Designing a minibinder against a GHKL domain-containing protein

A tyrosine lies among the strands that form most of this site, offering a ring to pack against and a hydroxyl for hydrogen bonds. It belongs to the target, a GHKL domain-containing protein from Bacillota, possibly shown here as a single domain. Every structure and binding effect below comes from computation, with nothing measured.

Target sequence: MRGWRHDYHTHIQTVKAYLALNQIKEANNFLQELEQDLVKVDSYVKSGNLMLDAILNSKISLADNKNIYVKCKANLPENISISDIDLCVILGNILDNAIEACEKIDENKRFIRIYISTLKNQLYISVQNSAKEELGFNEKNYITTKRGNHGLGMKRVKILVDKYEGYLNLQNEPGIFASEITIPLQ

Starting binder, 68 residues: DHDEESFGFSKRHIKRLQKELKELKKKAPGSKEYRDVRILLIFKALNLKAFTKDKDDIKMVDKILAEL

That tyrosine is the target's Y124, and the binder's second helix lies across it. The first helix reaches the target's F111, R113 and E173. Each round mutates the incumbent, the best design so far, and is judged against it.

Round 1 changes F to R at position 43, in the second helix, where the ring packs against the target's Y124, S126, E180, I181 and T182. With this mutation applied, predicted binding is greatly reduced, and no reliable pose emerges. A charged side chain probably cannot settle where a hydrophobic one was covered. The starting design remains the incumbent.

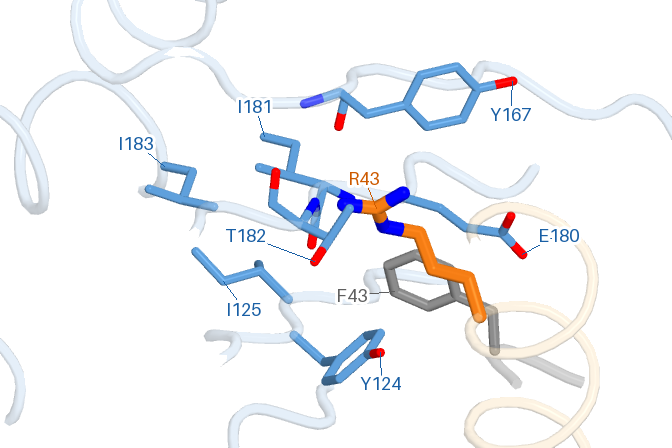
F to R at position 43, overlaid on the earlier pose near target Y124, E180 and T182, with the old side chain gray, the new one orange and target residues blue. Dashes in these pictures mark polar contacts in a single prediction; a bond that most other predictions lack is treated as absent in the text.

Round 2 pairs H to D at position 2 with H to W at position 13, both in the first helix. H2 rests on the target's F111, while H13 grazes its Q171 and E173. The variant's modelled grip neither tightens nor loosens. D2 finds no lasting partner, W13 packs on target Y142, and binder L40 leaves target Q171. Gains and losses may cancel, and neither mutation is kept.

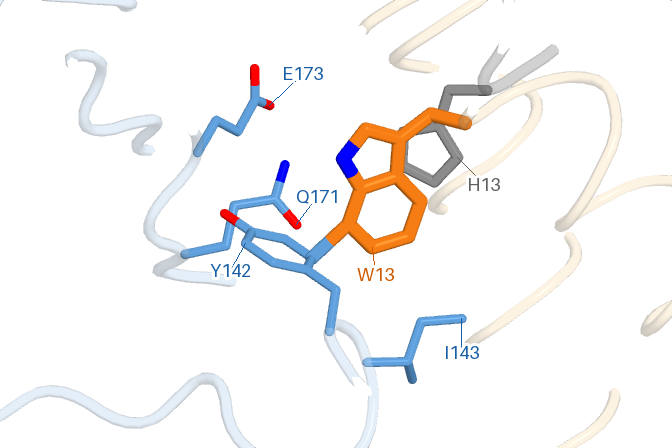
H to W at position 13, with target Y142, Q171 and E173.

Round 3 tries F to K at position 43, again replacing the ring that covers target Y124. Computed affinity after this mutation is far lower, with no trustworthy pose. Lysine fares like arginine, suggesting that the target's nearby E180 cannot repay the cost of burying a positive charge. F43 stays.

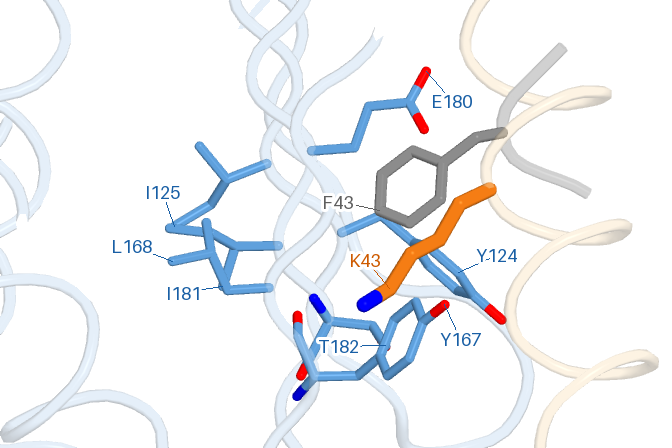
F to K at position 43, overlaid on the earlier pose near target Y124, E180 and T182.

Round 4 changes I to P at position 39, a second-helix residue resting on target Y167. Predicted affinity goes down. P39 holds no contact and the pose shifts, with binder F9 moving from the target's E173 and P174 to its R113 and Q128. Proline lacks the amide hydrogen a helix needs, so distortion may add to the lost packing. I39 is retained.

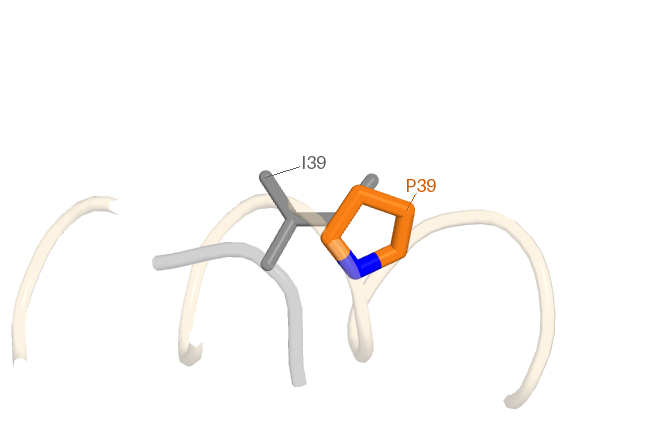
I to P at position 39, with the old binder overlaid on the new pose.

Round 5 changes S to P at position 6, where the first helix hydrogen bonds to target R113. With proline in place, binding is predicted to weaken. That bond disappears, and although binder N47 gains one to target Q128, binder F51 loses its packing on target K73. Removing the hydroxyl and straining the helix could both matter. S6 stays.

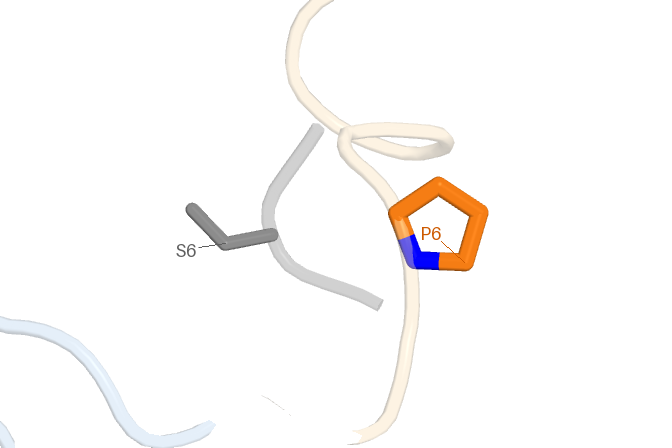
S to P at position 6, with the old binder overlaid on the new pose.

Round 6 combines L to P at position 46 and A to P at position 50. Both second-helix residues pack on target Y115; L46 also meets target Y124, and the A50 backbone hydrogen bonds to target K73. The modelled grip loosens sharply, leaving no dependable pose. Prolines a turn apart probably break the helix, though their shares cannot be separated. Both are dropped.

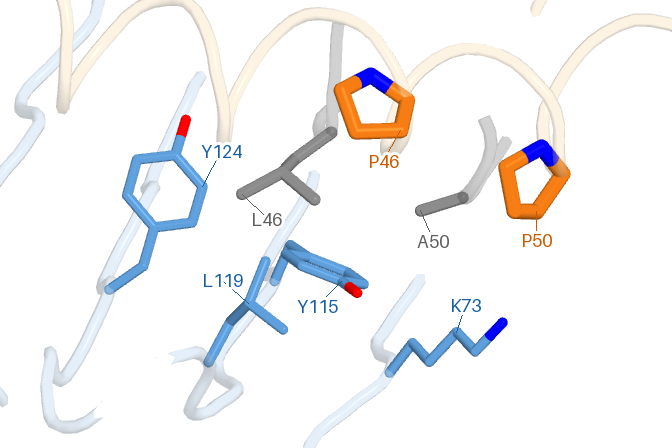
L to P at position 46 and A to P at position 50, with target K73, Y115 and Y124.

Round 7 takes H to D at position 2 alone, replacing the ring that lies on target F111. Expected affinity is reduced, so the mutation is discarded. D2 again makes no stable contact, as a short carboxylate is a poor partner for an aromatic face. This suggests that W13 offset a real loss in round 2.

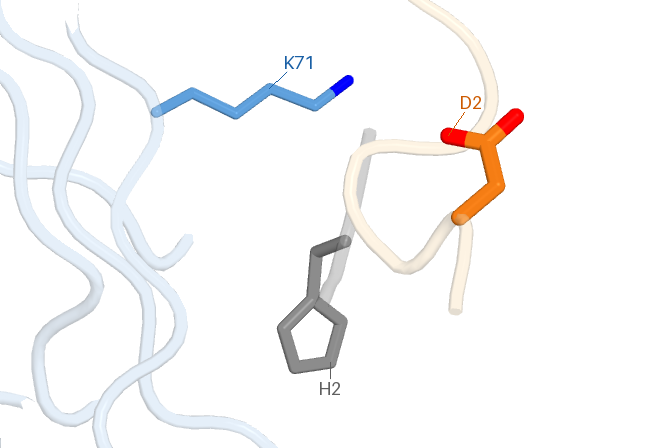
H to D at position 2, with the old binder overlaid on the new pose near target K71.

Round 8 changes H to F at position 2, the same contact with target F111. Predicted affinity goes up. F2 keeps that packing and adds the target's loop residue K109. A nonpolar ring likely suits both the neighbouring phenylalanine and the lysine's hydrocarbon stem. This variant becomes the incumbent.

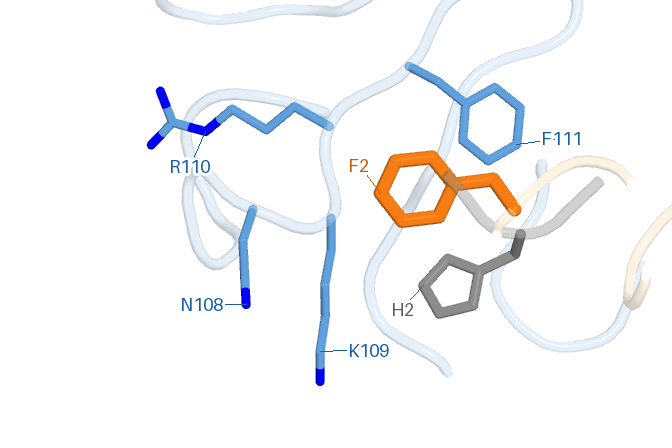
H to F at position 2, with target N108, K109, R110 and F111.

Round 9 changes H to Q at position 13, which only brushes the target's Q171 and E173. With glutamine there, predicted binding is enhanced. Q13 has no consistent target contact in this model, so the contacts do not explain the gain. It joins F2 in the incumbent.

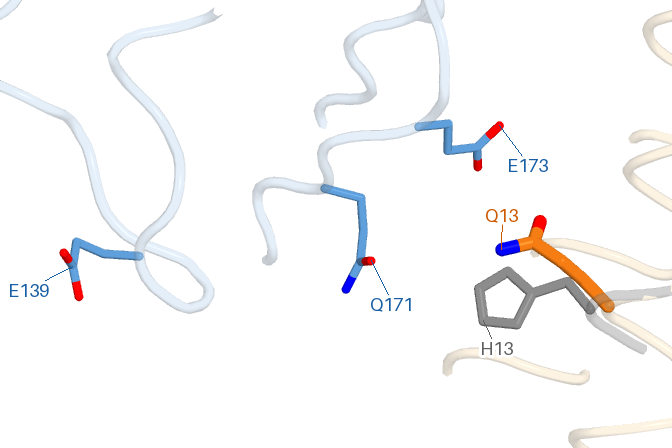
H to Q at position 13, with target E139, Q171 and E173.

Round 10 brings E to M at position 5 and L to Y at position 40. E5, in the first helix, has no regular partner; L40, in the second, packs on target Q171. The computed grip tightens. M5 still makes no firm contact, while Y40 packs on the target's Q171 and E180 and hydrogen bonds to its E173. A ring tipped with a hydroxyl plausibly suits this polar patch, but neither mutation is tested alone. Both are carried forward.

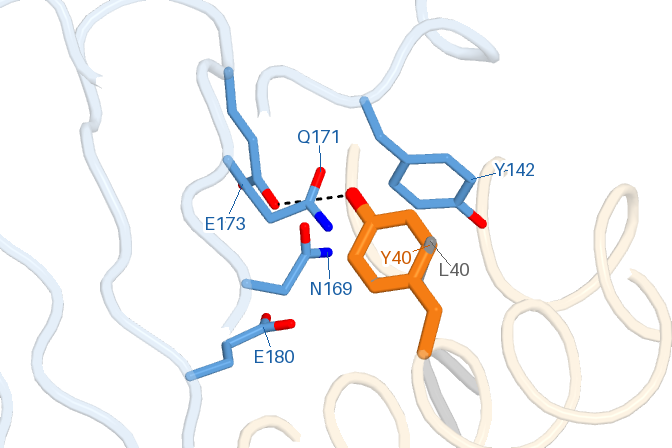
L to Y at position 40, with target Q171, E173 and E180.

Round 11 changes L to I at position 68, the binder's terminal loop residue, which skims target K120. Predicted affinity afterwards is essentially unchanged. I68 is just as peripheral, probably too far out to matter. Elsewhere, binder Y40 gains target I143 while binder D36 loses packing on target Y167. The incumbent keeps L68.

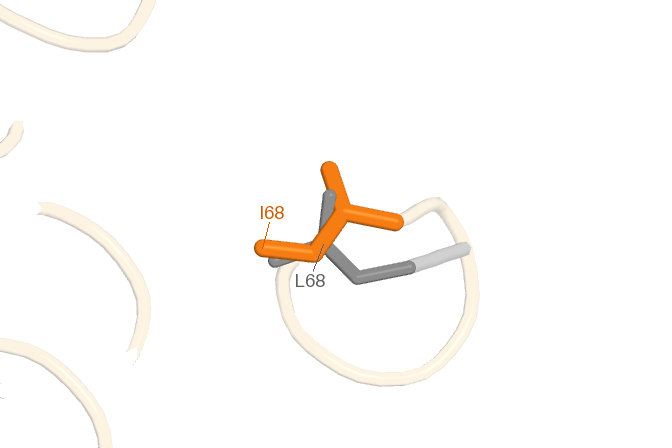
L to I at position 68, with no target residue close enough to draw.

Round 12 changes D to R at position 36, a second-helix residue that packs on and hydrogen bonds to target Y167. Predicted affinity rises. R36 keeps the packing without the hydrogen bond, and the pose shifts. Binder F2 gains the target's Y69 and R110, and binder M5 reaches target F111, while binder D3 loses its salt bridge to target R113 and binder I39 leaves Y167. Arginine can lie well against an aromatic ring, but the benefit may come from the overall reseating. R36 enters the incumbent.

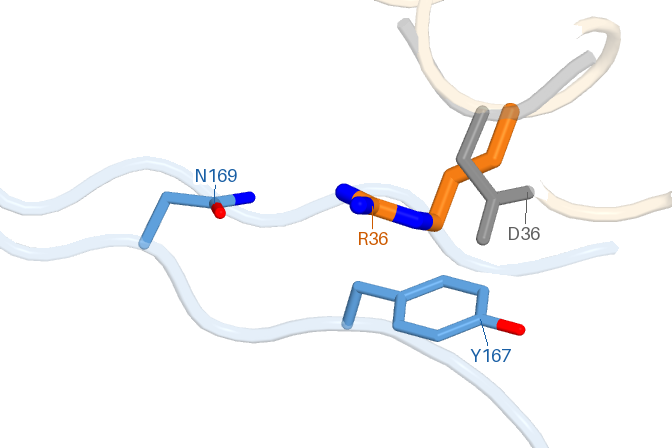
D to R at position 36, with the old binder overlaid on the new pose near target Y167 and N169.

Round 13 pairs F to Y at position 2 with Y to E at position 40. F2 now lies against the target's Y69 and N108 through F111. Y40 packs on the target's Y124, N169 and E180, hydrogen bonding to Q171 and E180. With both mutations applied, predicted binding is maintained. Y2 adds a hydrogen bond to the backbone of target N108. E40 bonds to target N169 and Q171 but brings negative charge near E180. The new bonds may balance that repulsion and the lost ring. Neither mutation is adopted.

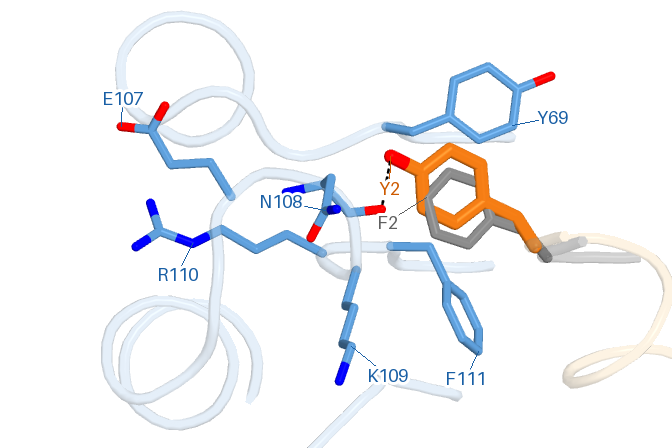
F to Y at position 2, with target Y69, N108, K109 and F111.

Round 14 tries F to W at position 9 and Y to W at position 40. F9, in the first helix, nestles among the target's Q128, Q171, N172, E173, I176 and A178, while Y40 bonds to its Q171 and E180. The modelled grip loosens. W9 loses Q128 and N172, and W40 packs toward target Y167 and T182 without tyrosine's hydrogen bonds. Either larger ring may fit poorly, so the cause stays unassigned. The incumbent stands.

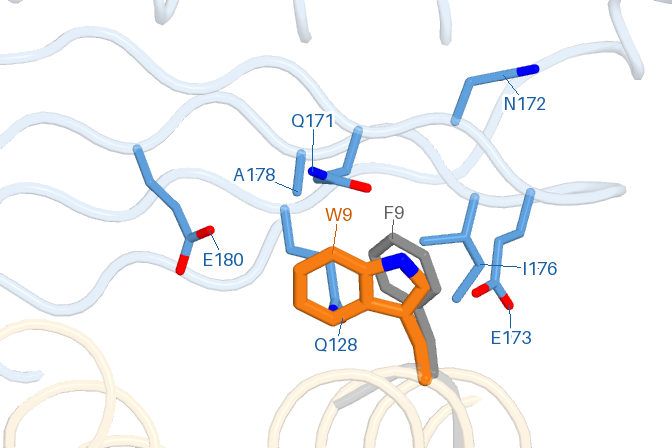
F to W at position 9, with target Q128, Q171, E173, I176 and A178.

Round 15 changes R to M at position 12, in the first helix, where arginine packs on target E173 and forms a salt bridge with it. Computed affinity after the swap is about the same. M12 preserves the packing without the charge, suggesting that the salt bridge adds little. R12 remains.

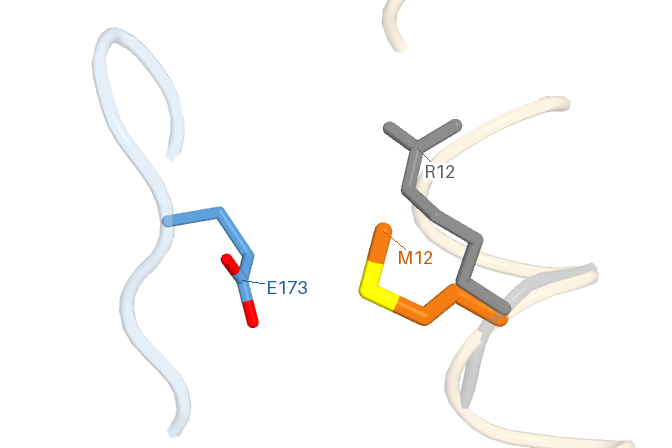
R to M at position 12, with target E173.

Round 16 changes L to M at position 46, which in the present pose only grazes the target's Y115 and L119. Predicted affinity stays about level. M46 touches these and target S117 just as lightly, so similar hydrophobic side chains seem interchangeable here. L46 is kept.

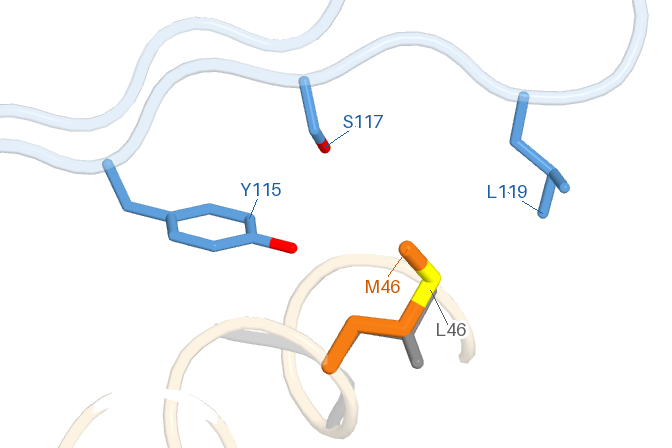
L to M at position 46, with target Y115, S117 and L119.

Round 17 changes F to A at position 7, a first-helix ring lying on target R113. With alanine substituted, binding is expected to hold steady. A7 loses that contact, but binder D3 regains its salt bridge to R113, which may compensate. The incumbent retains F7.

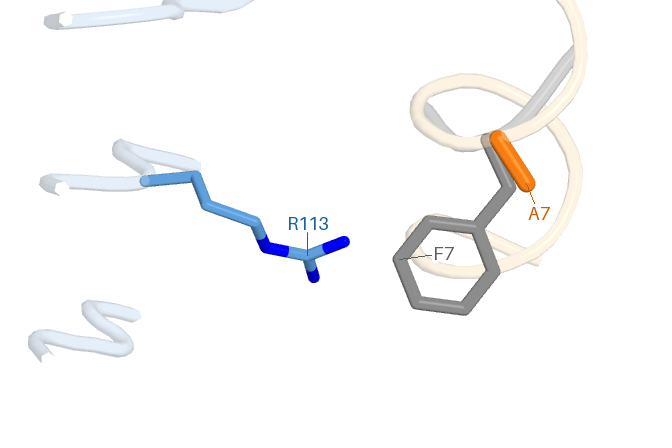
F to A at position 7, with target R113.

Round 18 changes F to L at position 43, now packed on the target's T118, L119, Q122 and Y124. The predicted grip is neither tighter nor looser. L43 keeps L119 and Y124, and binder I42 also reaches L119. Set beside the lysine and arginine variants, tested from an earlier pose, this suggests that hydrophobicity matters more than aromaticity here. F43 stays.

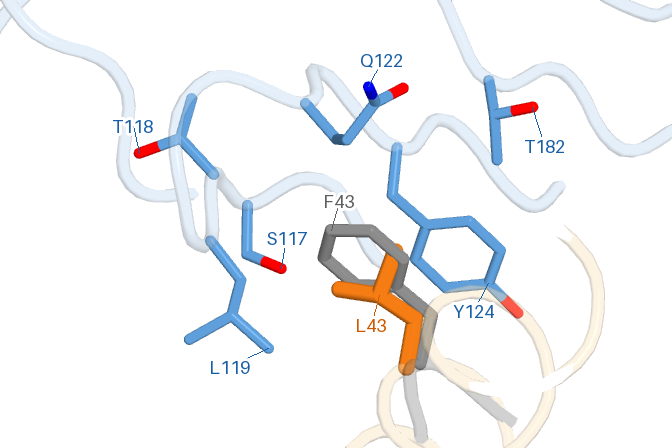
F to L at position 43, with target T118, L119, Q122 and Y124.

The best design overall comes from round 12 and carries F2, M5, Q13, R36 and Y40. Its modelled interface is confident, and it is predicted to bind far better than the starting design.

Final binder: DFDEMSFGFSKRQIKRLQKELKELKKKAPGSKEYRRVRIYLIFKALNLKAFTKDKDDIKMVDKILAEL

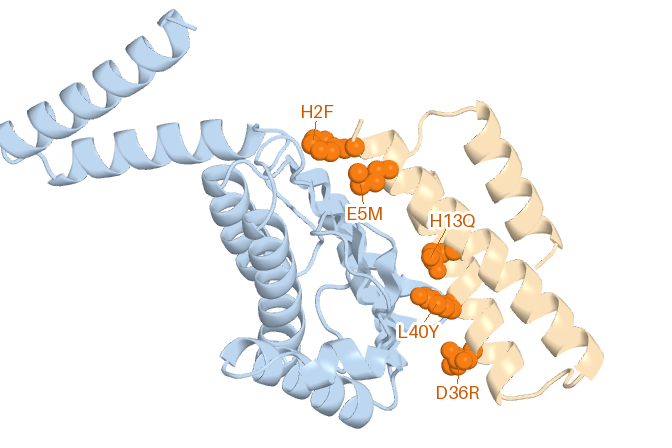
The final complex, with the target pale blue, the binder pale orange and the side chains that differ from the start as orange spheres.

For this target, the predictions favor intact helices laid across its strands. The second helix wants a hydrophobic residue at position 43, phenylalanine or leucine, over target Y124 and L119. Arginine is preferred to aspartate at position 36, beside target Y167. Tyrosine at position 40 packs and hydrogen bonds around target Q171 and E180, though its benefit is seen only together with M5. Binder N47 bonds to the target's R113, Y124 and S126, and binder A50 and F51 cover its K73 and Y115, but these contacts are not tested individually.

In the first helix, the predictions favor an aromatic ring at position 2 against target F111, serine at position 6 bonding to target R113, and glutamine over histidine at position 13. Phenylalanine at position 9 fills the patch by target I176 and A178. Binder positions 7, 12, 46 and 68 tolerate the single substitutions tried.

The predictions argue against positive charge at position 43, aspartate at position 2, tryptophans together at positions 9 and 40, and proline within either contacting helix.